# A minibinder against pyruvate formate-lyase-activating enzyme

Picture a leucine on a loop, with binder side chains gathered around it. It belongs to our target, pyruvate formate-lyase-activating enzyme from the Terrabacteria group. Our binder has 79 residues and meets the enzyme with its opening loop, its first and third helices, and its tail. Every structure we discuss is a computed model, and every binding outcome is a prediction drawn from such models rather than a measurement.

Here is the target: MGKIHSIETMGLVDGPGIRVVVFFQGCQLRCVYCHNPDTWDFNAGIEISSDEVLKKVLRYKPYFKQVGGITCSGGEPLMQPEFLLEILKKCENQSIHTALDTSGVGIGNYEEILQYVDLVILDIKHIEEEKYIGICGKNMEEFNKFKRVVNKLNKKLWIRHVVVPGINDTGEHIYKFKDYINTFNNVEKVELLPYHTLGVSKYENMGIEYKLKNTSPLSKDKLEELKKIISI

And here is the starting binder: MEYNLEPLADFTPEEILAIMADKADELIAEYGEDGLTPQQRELVEKVDRAQASGDPADFDAALRVFVQYNADRFAERHN

The predicted pose of the binder on its target:
Amino acid sequence: MGKIHSIETMGLVDGPGIRVVVFFQGCQLRCVYCHNPDTWDFNAGIEISSDEVLKKVLRYKPYFKQVGGITCSGGEPLMQPEFLLEILKKCENQSIHTALDTSGVGIGNYEEILQYVDLVILDIKHIEEEKYIGICGKNMEEFNKFKRVVNKLNKKLWIRHVVVPGINDTGEHIYKFKDYINTFNNVEKVELLPYHTLGVSKYENMGIEYKLKNTSPLSKDKLEELKKIISI
Amino acid sequence: MEYNLEPLADFTPEEILAIMADKADELIAEYGEDGLTPQQRELVEKVDRAQASGDPADFDAALRVFVQYNADRFAERHN
Repeated sequence: MGKIHSIETMGLVDGPGIRVVVFFQGCQLRCVYCHNPDTWDFNAGIEISSDEVLKKVLRYKPYFKQVGGITCSGGEPLMQPEFLLEILKKCENQSIHTALDTSGVGIGNYEEILQYVDLVILDIKHIEEEKYIGICGKNMEEFNKFKRVVNKLNKKLWIRHVVVPGINDTGEHIYKFKDYINTFNNVEKVELLPYHTLGVSKYENMGIEYKLKNTSPLSKDKLEELKKIISI
Repeated sequence: MEYNLEPLADFTPEEILAIMADKADELIAEYGEDGLTPQQRELVEKVDRAQASGDPADFDAALRVFVQYNADRFAERHN
């Protein structure tokens, strides 16, 4: 048994092909730009077994073809390592491609978990310790433990980085970020995601302060400028 | 406006229509016809029209809504 927020079927944007995206409940990070504050509470969500998750995923297997599968995302799947591992093993036993969409900040057991992950979609909050703390409320120690295991196992990576005006939206930062990415062994794709305010209403509905209330969305022109630095 | 259709590259139009129809049926089953958001309702309606008419223009309209629905879900959950 574990806890999920929701399941999004036929996802087009959470890994390769068509995917079933399982949004796990619970996250220990408090990222200033988080659009999913409703996934923070470990006591909320829907209780579900790994067999029930697999049953849902199997219904969509005909749509996976060669590249689709399950994406474990949500709050932070690594905060439920036993539940996550059960799901991943069951999917691998059915020859279903597995993706893990994660911040890299969990409670251990990364080597065993990653044996059953075909693709890691990794959100890198920042590359500098003080800025990383400012964004998510945790230092980089646990992220660095996860990074070491990802490299040790040579896991395929899609890297995502949210670009927020006034925090990490300079060309200088993006050049440093590009160099930092070279410290990962098996990066297949890098995506810059523009900060936007679409999730702010969730904070209002929950009565929680949104710390970036005075920050504008990242402009399309700025995003395209920064993408050129990353692009080959 | 160009949409990212890469995830659907290995599918025929007939397969894509079936995928969109299955998604529409699932939304109705989960939320009921009266419980759909405006965006979900538009998806259901466009898919129904495409199935009924067989018109390529109706298929294209349904596809645009389906891809945009996914993009909006991503933006709401991944930023």

That leucine is the target's L12, with M10, V13 and I18 as its hydrophobic company. Elsewhere in the site, the target offers the tyrosines Y60 and Y63 and charged residues such as E8, R59 and K65. We compare each mutant with the best design so far, which we call the template.

## E15R and N70R

In silico, E15R with N70R should lower affinity for the target sharply. On helix 1, the binder's E15 forms a salt bridge with the target's K65; arginine gives that up and rests against target Y63. On helix 3, the binder's N70 hydrogen-bonds to the backbone of target L12, whereas arginine bonds to the backbone of target M10 and pairs with target E8.

The salt bridge between binder D22 and target R59 also disappears. With two changes at once, we cannot divide the blame. The starting design remains the template.

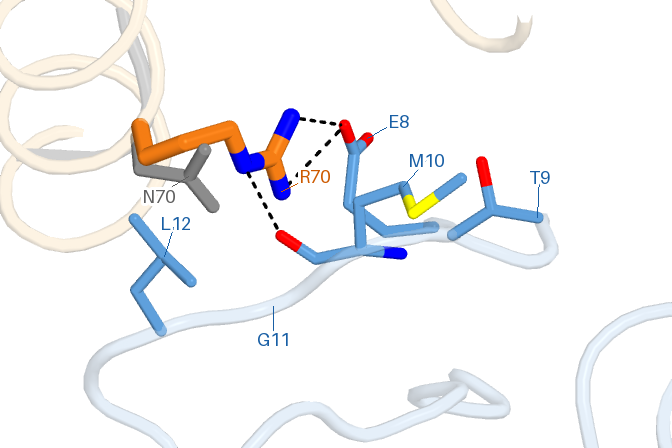
The binder's N70R change, with the old side chain in gray, the new one in orange, and target residues E8, T9, M10, G11 and L12 in blue. Dashes in these pictures mark polar contacts in a single prediction; the discussion ignores those that don't recur across predictions.

## L8F

The status of L8F is improved predicted affinity over the template. In the binder's opening loop, leucine lies against the target's L12 and I18, and phenylalanine keeps the same partners. A reasonable inference is that the larger, still nonpolar ring covers this hydrophobic patch more fully. We carry L8F forward.

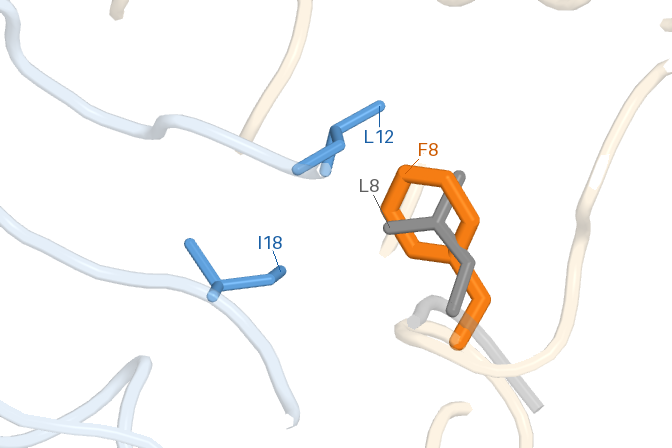
The binder's L8F change beside target residues L12 and I18.

## E26F

E26F is worth a look, because it is predicted to impair binding. The binder's glutamate, on helix 1, hydrogen-bonds to the target's T9 and Y60. Phenylalanine cannot make those bonds and merely leans on T9, while binder K23 also loses a hydrogen bond to that threonine. This hydroxyl-bearing part of the target seems to prefer an acceptor, and we keep E26.

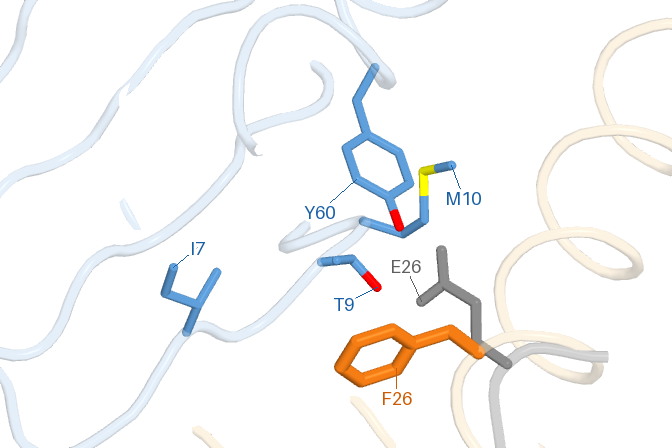
The binder's E26F change with target residues I7, T9, M10 and Y60.

## D10E

The computed binding call for D10E is essentially no change. In the binder's opening loop, D10 uses its backbone to hydrogen-bond to the target's K65. The longer glutamate lies along target K65 and Q66 and bonds to the backbone of Q66. It looks like an even trade, and the template keeps its aspartate.

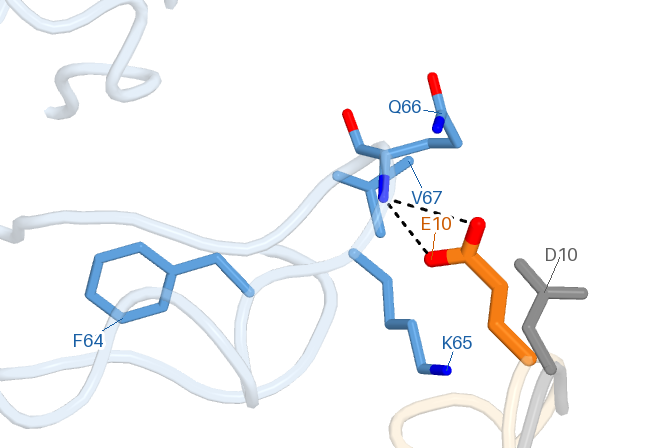
The binder's D10E change alongside target residues F64, K65, Q66 and V67.

## K23E and R73E

In silico, K23E with R73E should lower affinity a great deal. The binder's K23, on helix 1, and R73, on helix 3, both form salt bridges with the target's E8. As glutamates, they lose those bridges. Binder E23 still contacts target T9 and M10, while binder E73 only grazes E8.

Surrounding an acid with more acids is a likely cause, though we cannot say which change costs more. A new salt bridge from binder E26 to target K56 does not rescue the mutant, and the template stands.

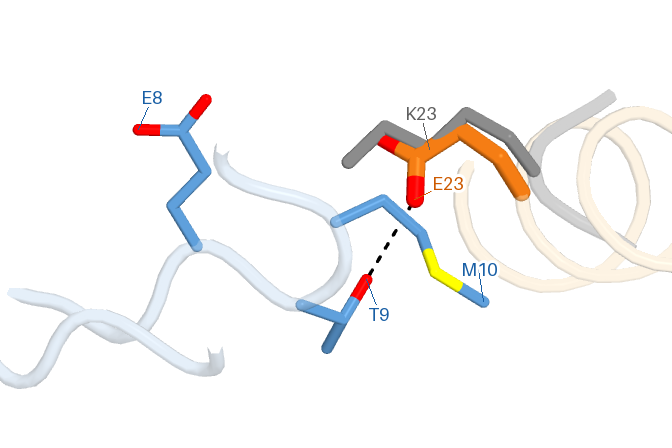
The binder's K23E change near target residues E8, T9 and M10.

## D22N and F74W

For D22N with F74W, the status is diminished predicted affinity versus the template. On binder helix 1, asparagine keeps the aspartate's contact with target M10 but loses its hydrogen bond to target Y63. On helix 3, the binder's F74 sits against the target's V13, R160 and L193; tryptophan lets go of R160 and adds a hydrogen bond to target D14. Either change could be responsible, and we take neither forward.

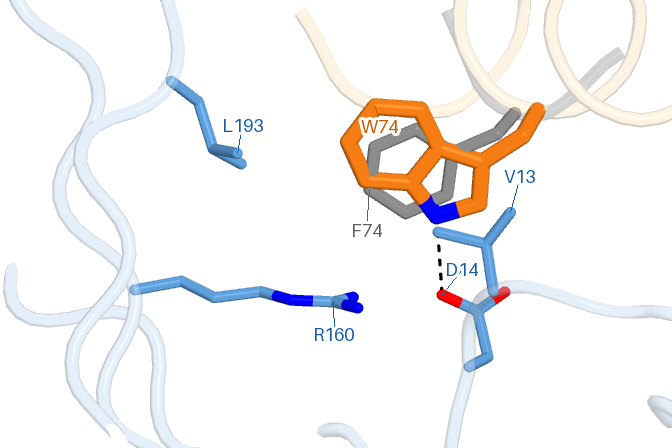
The binder's F74W change among target residues V13, D14, R160 and L193.

## D22L

D22L deserves a look, because it is expected to impair binding severely. Leucine at this helix 1 position touches the target's M10, Y60 and Y63, which sounds like suitable company. But the aspartate's hydrogen bond to Y63 is gone, and binder K23 loses contact with target M10.

Notice that the asparagine mutant loses the same hydrogen bond. The carboxylate probably supplies something that hydrophobic contact cannot replace, so D22 stays.

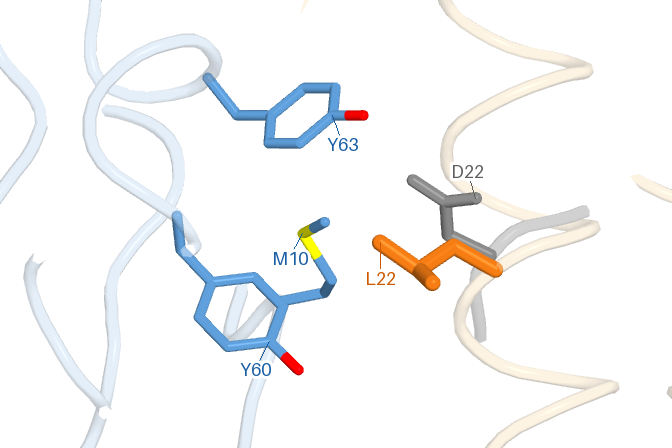
The binder's D22L change facing target residues M10, Y60 and Y63.

## N70R

The predicted binding call for N70R on its own is a loss. The binder's asparagine on helix 3 hydrogen-bonds to the backbone of target L12. Arginine still touches L12, but exchanges that bond for a salt bridge with target E8 and bonds to the backbone of target T9 and M10.

Why would that be worse? Perhaps a long, flexible side chain is costly to hold still, and E8 already has positive partners. This change may also explain part of the earlier loss with E15R, although the template differs. We keep N70.

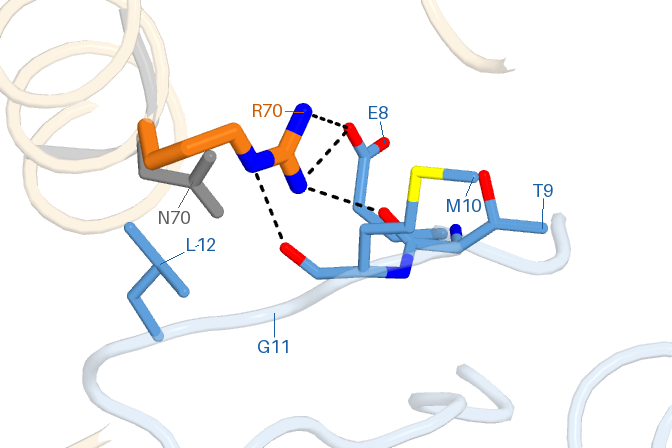
The binder's N70R change along the target stretch from E8 to L12.

## F11D

In silico, F11D should lower affinity for the target. The binder's F11, in the opening loop, nestles against the target's I18, Y63 and K65. Aspartate gains a salt bridge with K65 but leaves I18 and Y63, and binder I19 comes away from target M10. The charge pair apparently fails to repay the lost ring, and the template is unchanged.

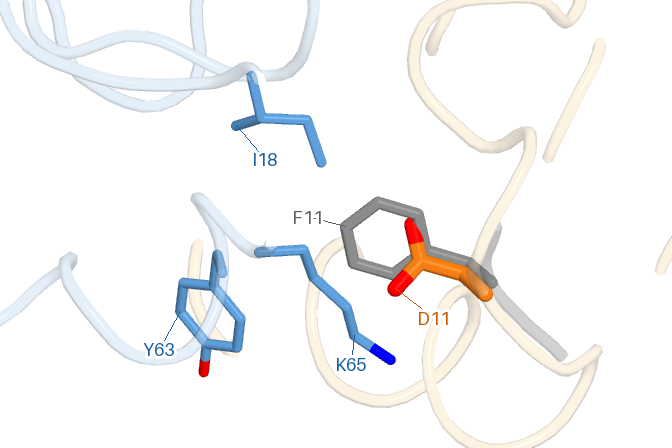
The binder's F11D change with target residues I18, Y63 and K65.

## F11H

The status of F11H is higher predicted affinity than the template. Histidine also gives up the phenylalanine's packing against target I18 and Y63, but it stays against target K65 and hydrogen-bonds to the backbone of Y63. Next door, binder D10 trades its backbone bond to K65 for simple contact.

Set beside the aspartate result, this suggests that the loop position benefits from a ring that can also make a hydrogen bond. F11H joins the template.

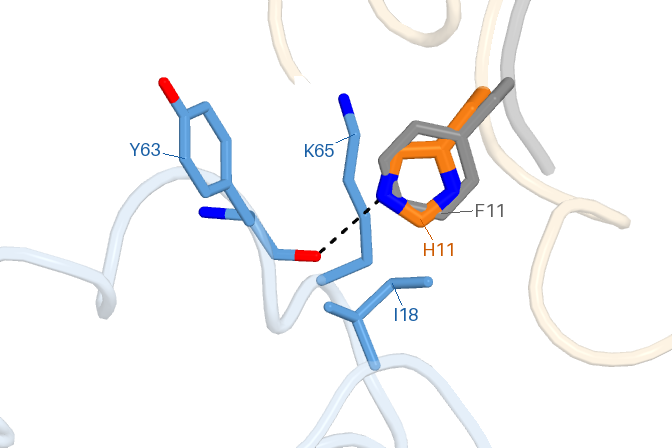
The binder's F11H change with target residues I18, Y63 and K65.

## E76K

E76K is worth a look, because it hardly moves predicted binding. Near the end of binder helix 3, glutamate and lysine both rest on the target's L198, presumably through the aliphatic stem they share. Hydrogen bonds from binder A75 to target H35 and from binder H78 to target D14 drop out, with no evident net cost. Charge seems to matter little here, and the template retains E76.

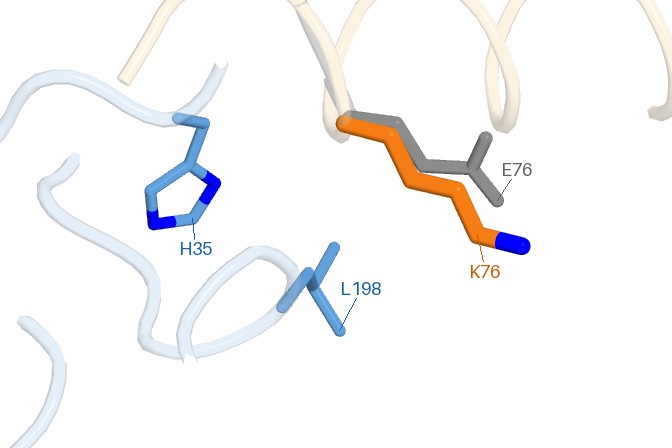
The binder's E76K change near target residues H35 and L198.

## F8Y

The modelled binding call for F8Y is a large loss. Tyrosine in the binder's opening loop touches the target's L12 and I18, just as phenylalanine does, and binder H11 even gains contact with I18. So the contacts do not explain the result. One possibility is that the added hydroxyl sheds water without finding a partner on this nonpolar patch. We stay with F8.

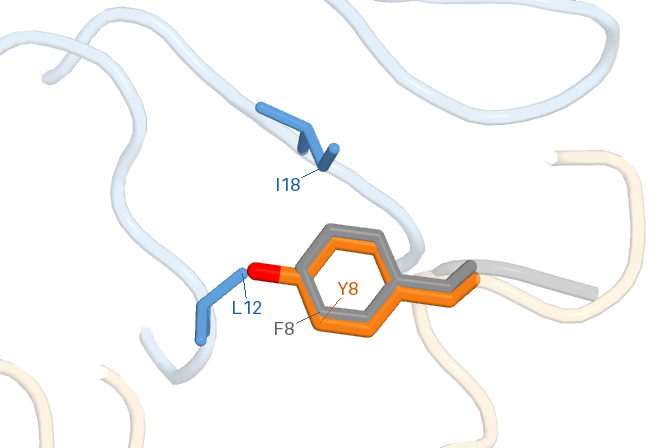
The binder's F8Y change beside target residues L12 and I18.

## E26K

In silico, E26K should lower affinity substantially. Lysine on binder helix 1 still lies against the target's Y60, but the glutamate's hydrogen bonds to target T9 and Y60 vanish. Binder K23 again loses a bond to T9.

Like phenylalanine, lysine cannot stand in as an acceptor. It also brings positive charge near the target's K56 and R59, which may be why the penalty is so large. E26 remains.

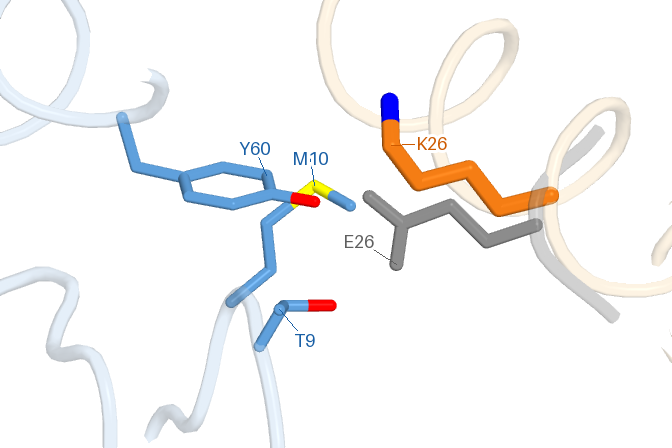
The binder's E26K change with target residues T9, M10 and Y60.

## F66W and A71I

For F66W with A71I, the status is improved computed affinity over the template. Both changes lie on binder helix 3. Tryptophan rests on the target's L12, as phenylalanine does, but offers a broader ring. Alanine has no steady contact with the target, and isoleucine just brushes target V13.

The binder's N terminus also engages: its M1 meets target V13, and its E2 pairs with target K227, though close to the like charge of target E224. Fuller coverage of the hydrophobic loop may help, but we cannot credit either change alone. Both enter the template.

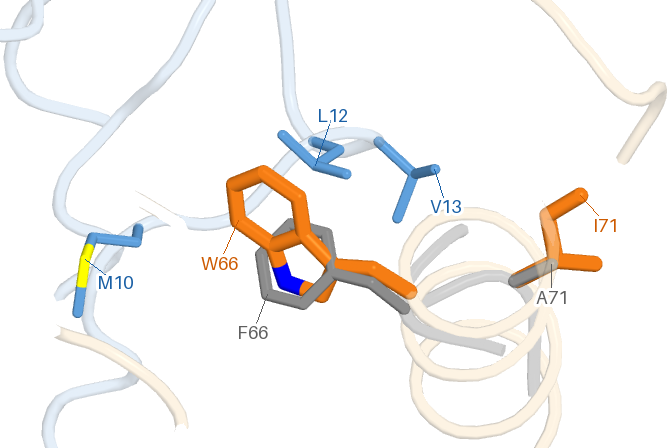
The binder's F66W and A71I changes beside target residues M10, L12 and V13.

## F74Y

F74Y merits a look, because it leaves predicted binding about where it is. On binder helix 3, tyrosine preserves the ring's contacts with the target's V13, R160 and L193, touches target D14, and hydrogen-bonds to R160. Meanwhile, binder E6 loses its bond to the backbone of target G17. The hydroxyl finds a polar partner here, which may be why it is tolerated. The template keeps F74.

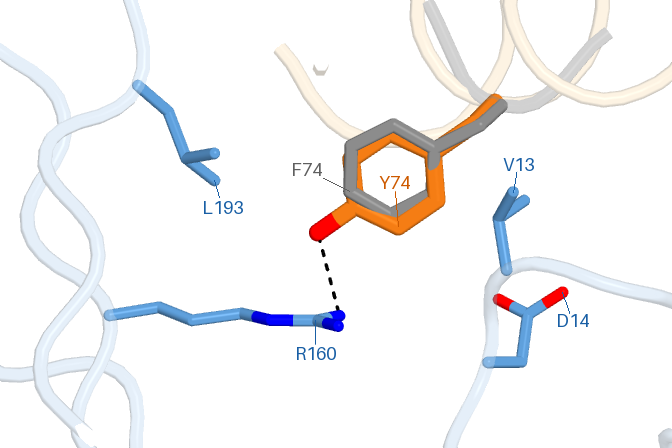
The binder's F74Y change among target residues V13, D14, R160 and L193.

## I19L

The predicted binding call for I19L is a heavy loss. On binder helix 1, isoleucine fits against the target's M10, I18 and Y63. Leucine keeps those partners and adds target Y60, so the local contacts offer no obvious explanation.

Elsewhere, binder E26 and W66 gain contacts, while binder E2, E6 and D22 lose interactions with target K227, G17 and M10, respectively. The different branching may shift how the whole binder sits. We keep I19.

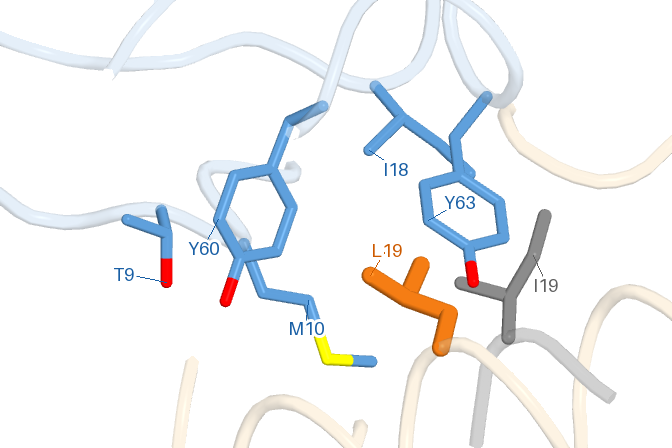
The binder's I19L change with target residues T9, M10, I18, Y60 and Y63.

## The design with L8F, F11H, F66W and A71I

The best design overall carries these four changes. It is predicted to bind far better than the starting design, and its interface is modelled with confidence.

Here is its sequence: MEYNLEPFADHTPEEILAIMADKADELIAEYGEDGLTPQQRELVEKVDRAQASGDPADFDAALRVWVQYNIDRFAERHN

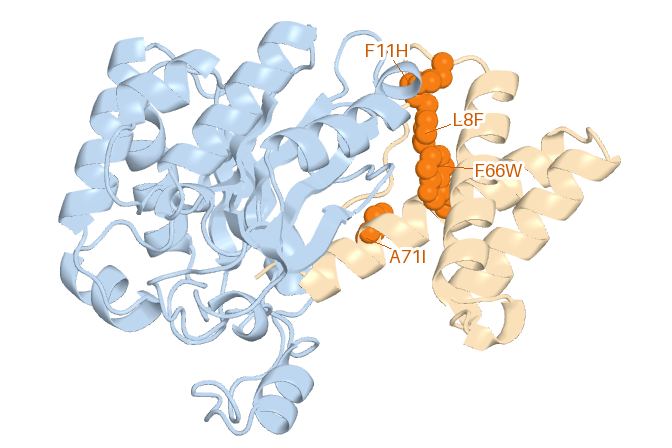
The whole final complex, with the target in pale blue, the binder in pale orange, and side chains that differ from the start as orange spheres.

So what does this target want? The predictions favor nonpolar cover for its M10, L12, V13 and I18. On the binder, that means phenylalanine at position 8, isoleucine at 19, and W66 with I71, which are supported only as a pair. Binder position 74 accepts phenylalanine or tyrosine against the target's V13, R160 and L193.

Around that core, the predictions favor well-placed polar groups. The binder's H11 and N70 bond to the target backbone at Y63 and L12. Its acids D22 and E26 serve the target's T9, R59, Y60 and Y63. Its E15 pairs with target K65, and its K23 and R73 with target E8, though these binder positions are tested only in double mutants. Binder positions 10 and 76 tolerate the changes tried.

The predictions argue against replacing the binder's acids at 22 and 26, crowding target E8 with negative charge, or giving the binder aspartate at 11 or arginine at 70. They also warn against assuming that a conservative change is safe: tyrosine at binder position 8 and leucine at 19 keep their neighbors, yet each is expected to weaken binding greatly.